Minibinder variants against a DsrE/DsrF-like family protein

The starting design was a 75-residue minibinder that sat against a DsrE/DsrF-like family protein from Clostridiales Family XVII. Incertae Sedis. It laid one strand between two target strands and rested a helix on the neighbouring surface.

Target sequence: MVLRNIVNLMHEMPDLFIELVVHGAGLSLAVATETTLKDEIADLQDKGVTIAVCQNTMQAQNLTASDLLPGMTMVRAGIAEIVRRQQEGFSYVKP

Starting binder sequence: SPIGRGMILLPALPPAPGESPAERQEAIRKLVRLLVAFKMNWFGMSRKEALARLRETWAPDKLGAVEELIARDNQ

Co-folded model of the target and the binder:
Amino acid sequence: MVLRNIVNLMHEMPDLFIELVVHGAGLSLAVATETTLKDEIADLQDKGVTIAVCQNTMQAQNLTASDLLPGMTMVRAGIAEIVRRQQEGFSYVKP
Amino acid sequence: SPIGRGMILLPALPPAPGESPAERQEAIRKLVRLLVAFKMNWFGMSRKEALARLRETWAPDKLGAVEELIARDNQ
């Protein structure tokens, strides 16, 4: 499970800052009525992981902030967030 | 997995206080090894493929560690 692998990564390097950007089909992870991973997401947030949700995907699916799990960071476009973070020295890891 | 394709991981490893350049490079090598294992576990890709994918998306300051692992594997 991808979320467990993120926890393992943080155990190996506790000084990592991690942002997880969800977009497209990944948005269901953050939707309160759809997700099966509520406790795992809360655990990541407690460990300091930022979970960023793409507003363009939310609009395409007629979702608002009240539909999401608490503690989400909303960004206008996932690609723009990725570019911004790479300029700040973050690495980019995707499938 | 459609859910996995909608997720992007953005890790950052800030320099530690008093870290030497050699210590920084070793930390970056460790990060590269962990990200390779992460990609292999997440998507079932080979080590060679994971290194190639990481190189494609890599920030310049970490590229040396990726190239070292690729070169070592080719020996």
């Amino acid at each position: 499970m991808v979320l467990r692998n993120i926890v393992n990564l943080m155990h190996e390097m506790p000084d990592l800052f991690i942002e997880l950007v969800v977009h497209g089909a990944g948005l269901s992870l953050a939707v309160a009525t759809e997700t099966t991973l509520k406790d795992e997401i809360a655990d990541l947030q407690d460990k300091g992981v930022t979970i960023a949700v793409c507003q363009n995907t939310m609009q395409a699916q007629n979702l608002t902030a009240s539909d999401l799990l608490p503690g989400m960071t909303m960004v206008r476009a996932g690609i723009a967030e990725i570019v911004r973070r790479q300029q700040e020295g973050f690495s980019y890891v995707k499938p | 997995s459609p859910i996995g394709r909608g997720m992007i991981l953005l890790p950052a490893l800030p320099p530690a206080p008093g870290e030497s350049p050699a210590e920084r490079q070793e930390a970056i090598r460790k990060l590269v090894r962990l990200l390779v294992a992460f990609k292999m576990n997440w998507f079932g890709m080979s080590r060679k493929e994971a290194l190639a994918r990481l190189r494609e998306t890599w920030a310049p300051d970490k590229l040396g560690a990726v190239e070292e692992l690729i070169a070592r594997d080719n020996q």

The binder's strand, M7 to A12, made backbone hydrogen bonds with target F17, E19 and V21 on one side and target S91 and V93 on the other. Its second helix, from K30 to F43, covered a largely nonpolar patch that included target V2, I6, L9, M13, L16 and V93. Every structure and outcome here reflects a computed view of the interface, not a laboratory measurement. Each round mutated the current lead, meaning the best binder so far, and was judged against it.

Round 1 tested L35Y in the second helix, where the leucine lay against target L9 and V93. Predicted affinity fell sharply, and the starting design remained the lead. The variant could not be placed on the target with confidence, so its contacts are unknown. A larger ring with a polar tip probably did not fit this nonpolar site.

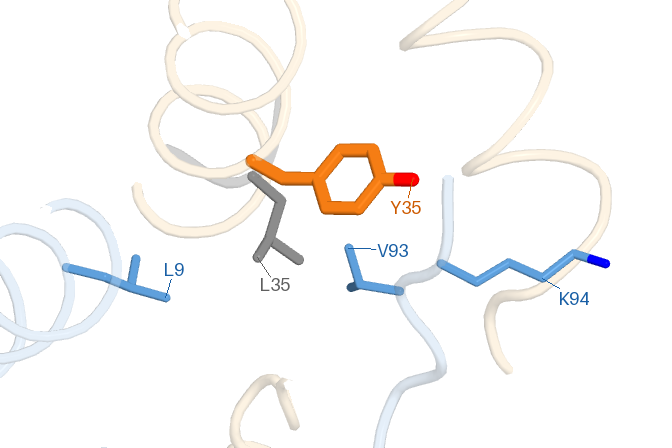
L35Y on the starting pose near target L9, V93 and K94, with the old side chain gray, the new one orange and target residues blue. The close-ups each come from a single predicted structure, whose polar contacts are dashed; only those that persist from model to model count as bonds in the text.

Round 2 combined P11V/A12K in the strand. The proline had contacted target S91 and V93, and the alanine target F90. Predicted affinity rose, making this variant the current lead. Both positions kept their backbone hydrogen bonds, while V11 reached target L16 and K12 added contacts with target F17 and G89 and a hydrogen bond to the backbone of target E88. Valine generally suits a strand better than proline, and lysine spans more surface than alanine, so either or both may have helped.

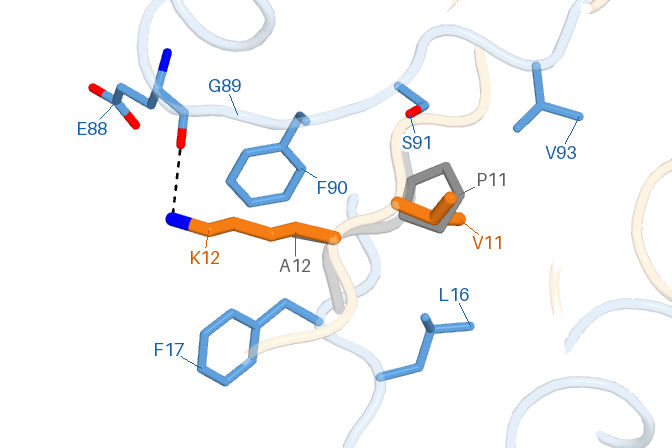
P11V/A12K among target L16, F17, E88, G89, F90, S91 and V93.

In round 3, L10Y replaced a strand leucine that touched target E19, I82, R85, F90 and Y92. Predicted affinity held level, and leucine stayed. The tyrosine picked up target V21, but binder I8 lost contact with target V21, G78 and I82, suggesting that packing was merely redistributed.

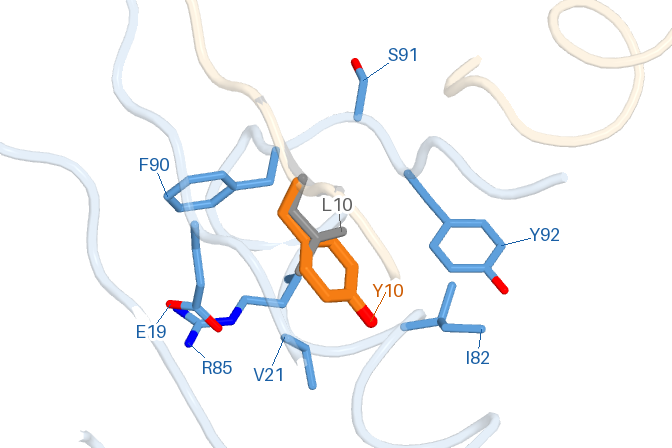
L10Y beside target E19, V21, I82, R85, F90 and Y92.

Round 4 introduced W42A late in the second helix, where the tryptophan rested on target V2. This brought a rise in predicted affinity and was carried forward. Alanine still touched target V2 and also met target N5, while binder K39 lost its contact with target V93. Removing the bulky ring may have let the helix settle more comfortably.

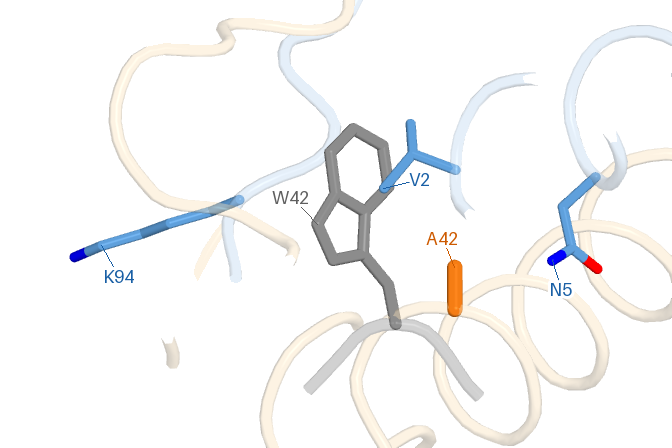
W42A with target V2, N5 and K94.

Round 5 tried I3A in the first helix, at an isoleucine with no consistent target partner. Predicted affinity was essentially unchanged, so the lead stood. The alanine grazed target V2 and binder R5 met target A25, apparently too peripheral a change to matter.

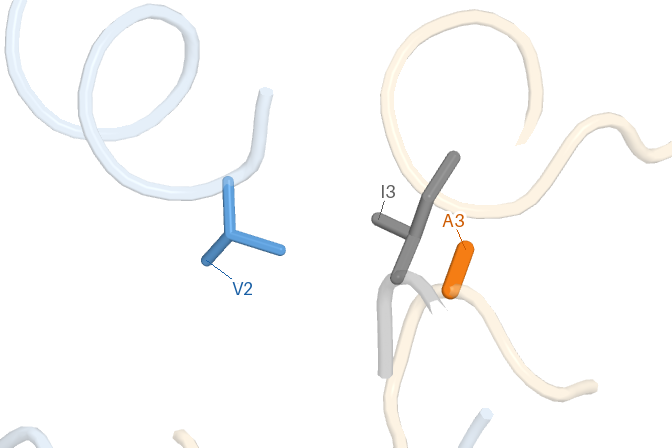
I3A near target V2.

The mutation in round 6 was F43Y, at a second-helix phenylalanine that leaned on target P95. It left predicted affinity about where it was and was not kept. Tyrosine added contact with target K94 and a hydrogen bond to the backbone of target V93. That bond may only have repaid the cost of taking the hydroxyl out of water.

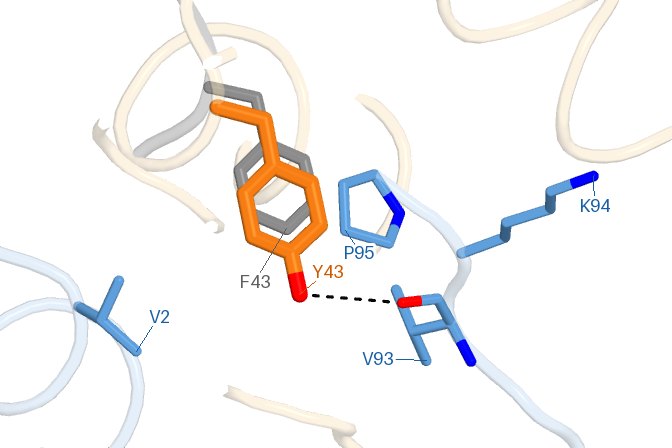
F43Y alongside target V2, V93, K94 and P95.

Round 7 made W58V in a binder loop, where the tryptophan lay against target S91. Predicted affinity rose substantially, and the variant became the current lead. Valine touched the same serine. Elsewhere, binder M7, I8 and L10 gained target L29, K94 and V21 respectively, while some other strand contacts disappeared. These exchanges do not explain so large a gain, though relief of crowding around the loop is possible.

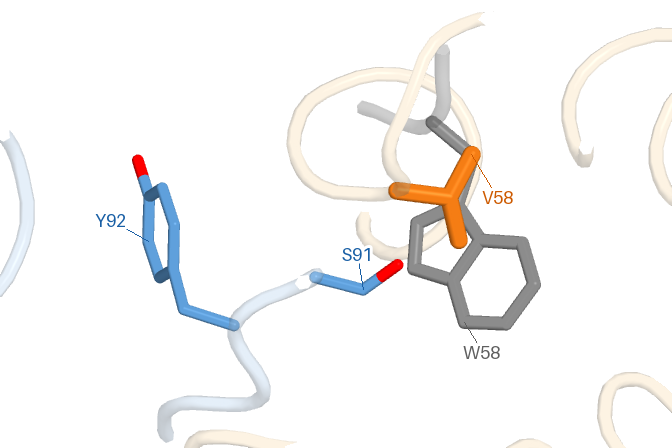
W58V next to target S91 and Y92.

Round 8 paired G4L/L10Q. The first-helix glycine had only brushed target V2 and P95, whereas the leucine contacted target E19, V21, I82, R85, F90 and Y92. No clear shift in predicted affinity followed, and neither mutation was retained. Binder L4 remained marginal, and Q10 gave up the aromatic neighbours but added a hydrogen bond to target E19. The polar interaction may have offset the lost packing, although the paired mutations cannot be separated.

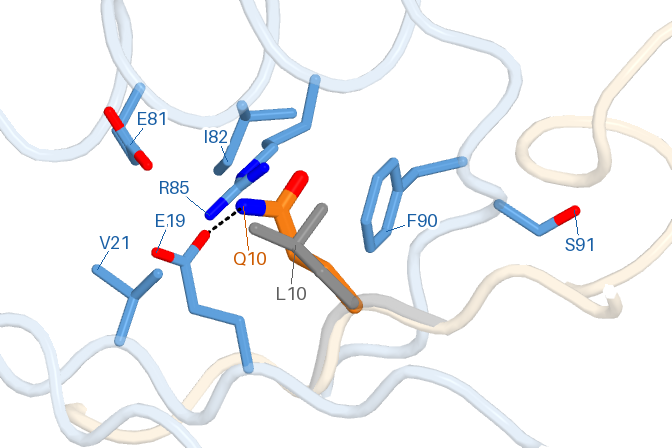
L10Q amid target E19, V21, E81, I82, R85 and F90.

In round 9, G4T changed the same glycine, at the fringe of target V2 and P95. Predicted affinity stayed flat, and the lead kept glycine. Threonine made the same faint contacts, suggesting that this position offered a side chain little to grip.

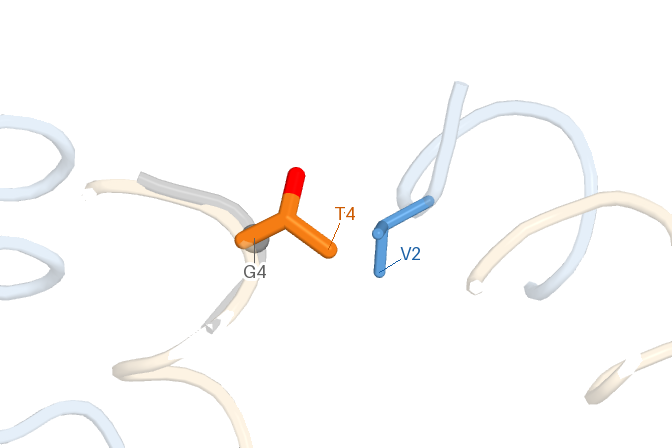
G4T near target V2.

Round 10 applied I3A to the current lead, in which the isoleucine now skimmed target A25, G26 and S28. Predicted affinity was about the same, and the mutation was set aside. Alanine only just reached target P95. The shifting partners suggest that this end of the binder was loosely placed.

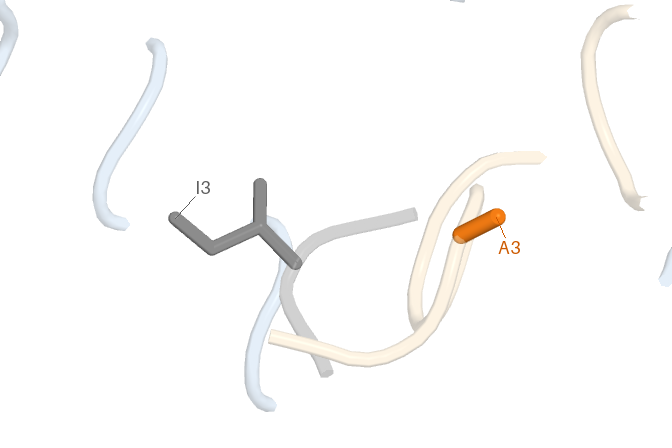
I3A with the earlier binder overlaid on the variant's pose and no target residue near enough to draw.

Round 11 tested K39A in the second helix, where the lysine touched target V93 and hydrogen-bonded to the backbone of target K94. Predicted affinity rose, and the mutation joined the lead. Alanine lost that bond and scarcely reached target V93. In the strand, binder I8, L9 and K12 gained packing against target V21, V93 and E88 respectively, though binder L10 and F38 lost some contacts. Confining a flexible, charged side chain near target K94 may have cost more than its hydrogen bond returned.

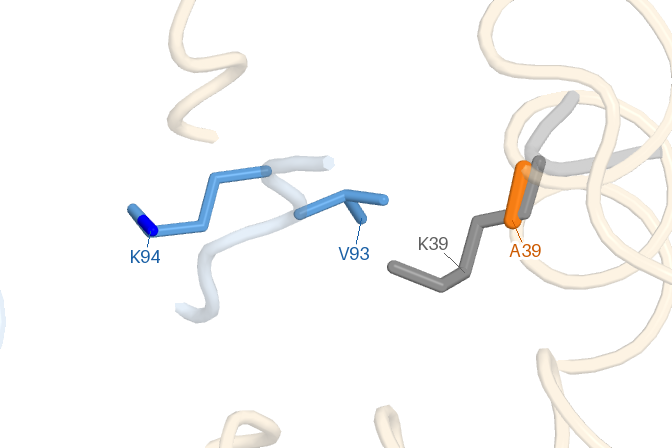
K39A beside target V93 and K94.

Round 12 placed L13Y in the loop after the strand, where the leucine sat against target M13 and L16. With predicted affinity steady, the lead was unchanged. Tyrosine kept both partners, so its ring probably did much the same job as the leucine.

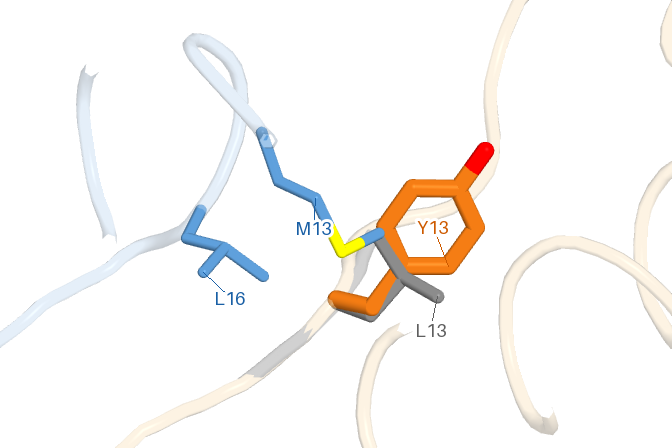
L13Y with target M13 and L16.

In round 13, K12F replaced the strand lysine that contacted target F17, E88, G89 and F90. Predicted affinity hardly moved, and lysine was retained. Phenylalanine preserved the backbone pairing and most of the packing but lost the interactions with target E88. This suggests that neither the positive charge nor the side-chain hydrogen bond was essential.

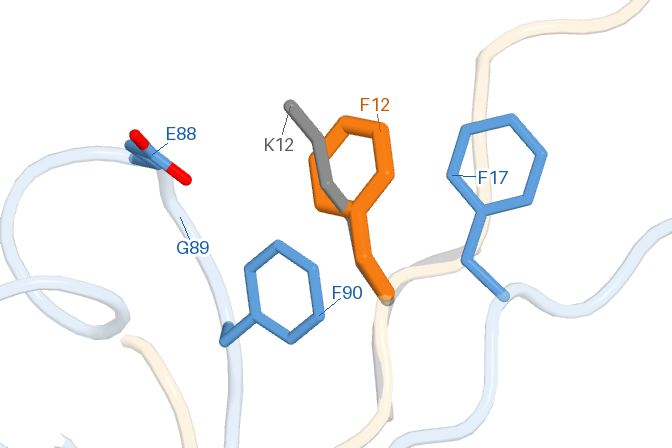
K12F among target F17, E88, G89 and F90.

Round 14 combined L34H/A59F. The helix leucine lay on target L9, E12 and M13, and the loop alanine hydrogen-bonded through its backbone to target S91. The pair made no appreciable difference to predicted affinity and was dropped. Those contacts persisted and F59 added target G89, but binder K30 lost its salt bridge with target E12. Both mutations may have been neutral, or their effects may have cancelled.

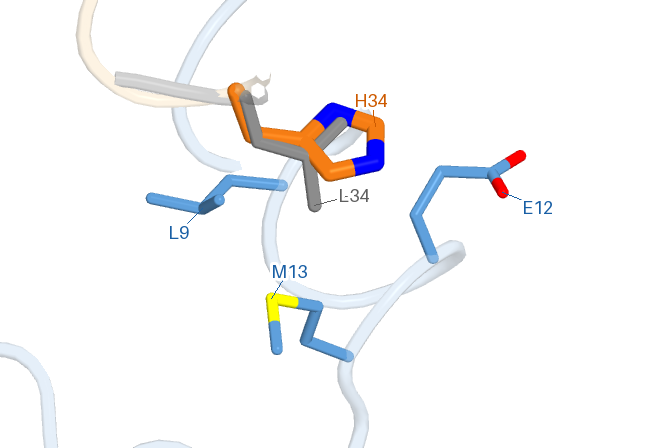
L34H against target L9, E12 and M13.

Round 15 reversed a charge with K30D in the second helix. The lysine had touched target M13 and engaged target E12 through a salt bridge and a hydrogen bond to its backbone. Predicted affinity remained comparable, and the lead kept lysine. Aspartate retained only the contact with target M13, so the salt bridge was probably worth little, as is common for ion pairs exposed to water.

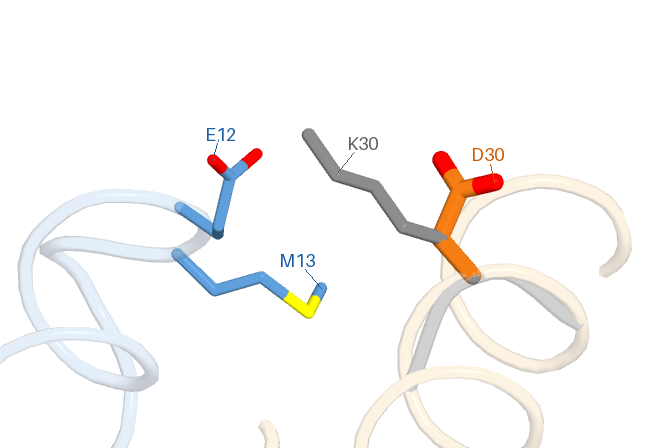
K30D near target E12 and M13.

Round 16 tried K62L in the fourth helix, where the lysine made glancing contact with target G89 and S91. Predicted affinity neither rose nor fell appreciably, leaving the lead in place. Leucine just brushed target S91 and likely sat too far out to bury much surface.

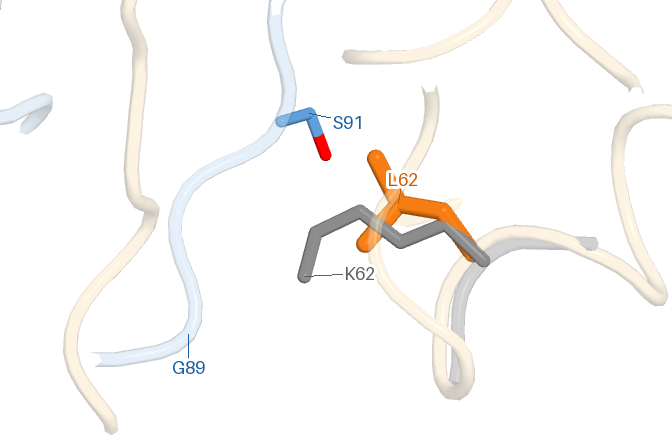
K62L with target G89 and S91.

In round 17, L10F changed the strand leucine, then in contact with target E19, R85, F90 and Y92. Predicted affinity was on a par with the lead, which kept leucine. The ring also reached target V21, E81 and I82, but binder M7, I8 and L9 each lost packing. As with tyrosine, local gains seem to have come at the neighbours' expense.

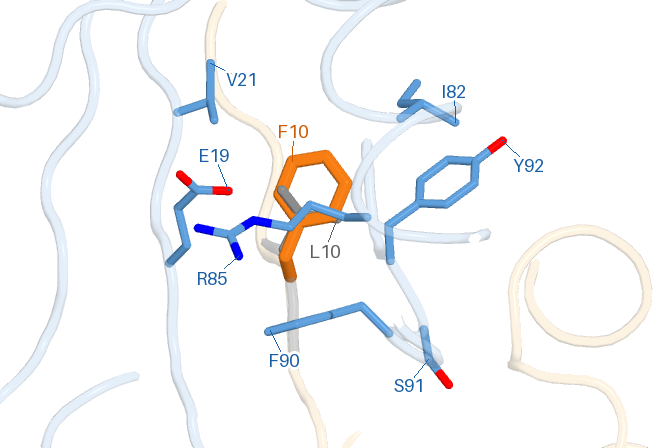
L10F surrounded by target E19, V21, I82, R85, F90 and Y92.

Round 18 joined G4A/A16R, at a glycine that grazed target P95 and a loop alanine with no lasting target contact. Predicted affinity showed no real change, and neither was carried forward. Binder A4 stayed peripheral, while R16 formed a salt bridge with target D15. A mobile, solvated ion pair could plausibly add very little.

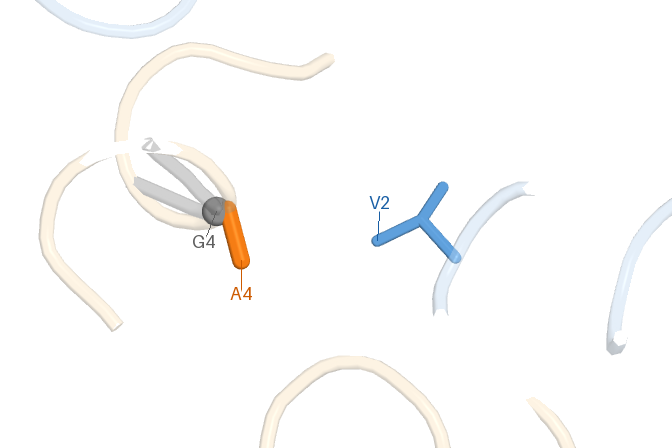
G4A near target V2.

Round 19 introduced L31Y in the second helix, where the leucine contacted target M13 and L16. Predicted affinity stayed much the same, and the mutation was not adopted. Tyrosine kept both partners and hydrogen-bonded to target S91, while binder M7 lost target L20. The new bond may simply have replaced one to water.

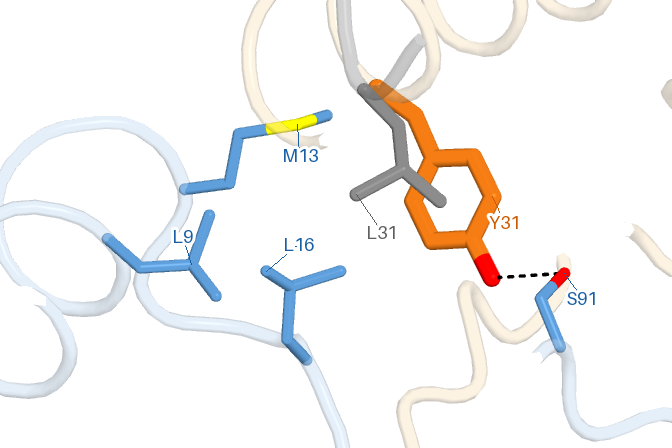
L31Y beside target L9, M13, L16 and S91.

The best design overall was the lead from round 11, carrying P11V/A12K/K39A/W42A/W58V. Its predicted affinity was far above that of the starting design, and its interface was modelled with confidence.

Final binder sequence: SPIGRGMILLVKLPPAPGESPAERQEAIRKLVRLLVAFAMNAFGMSRKEALARLRETVAPDKLGAVEELIARDNQ

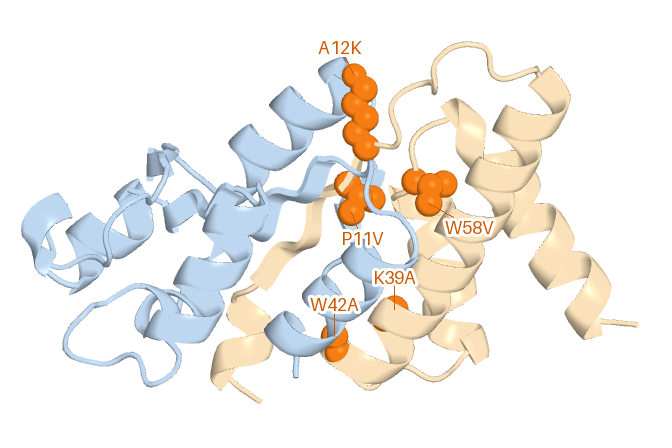
The whole final complex, with the target pale blue, the binder pale orange and the side chains that differ from the start as orange spheres.

For this target, the predictions favored a binder strand whose backbone paired with target F17, E19, V21, S91 and V93, with nonpolar side chains at binder positions 7 to 9. Valine and lysine at binder positions 11 and 12 were preferred as a pair over proline and alanine, and phenylalanine served about equally at 12. Binder position 10 accepted leucine, aromatic rings or, in a paired mutation, glutamine. Alongside the strand, nonpolar binder residues L13, L31, L34, L35, F38 and F43 covered the patch around target I6, L9, M13, L16 and V93. Tyrosine was tolerated at binder positions 13, 31 and 43, but the predictions argued strongly against it at 35.

The predictions also favored smaller side chains at several contact points: alanine over lysine at binder position 39, alanine over tryptophan at 42 and, most strongly, valine over tryptophan at 58. Extra hydrogen bonds, peripheral salt bridges and changes to the first helix brought no clear predicted benefit. The modelled preference was for intact strand pairing and a well-covered nonpolar patch, without excess bulk at binder positions 35, 39, 42 and 58.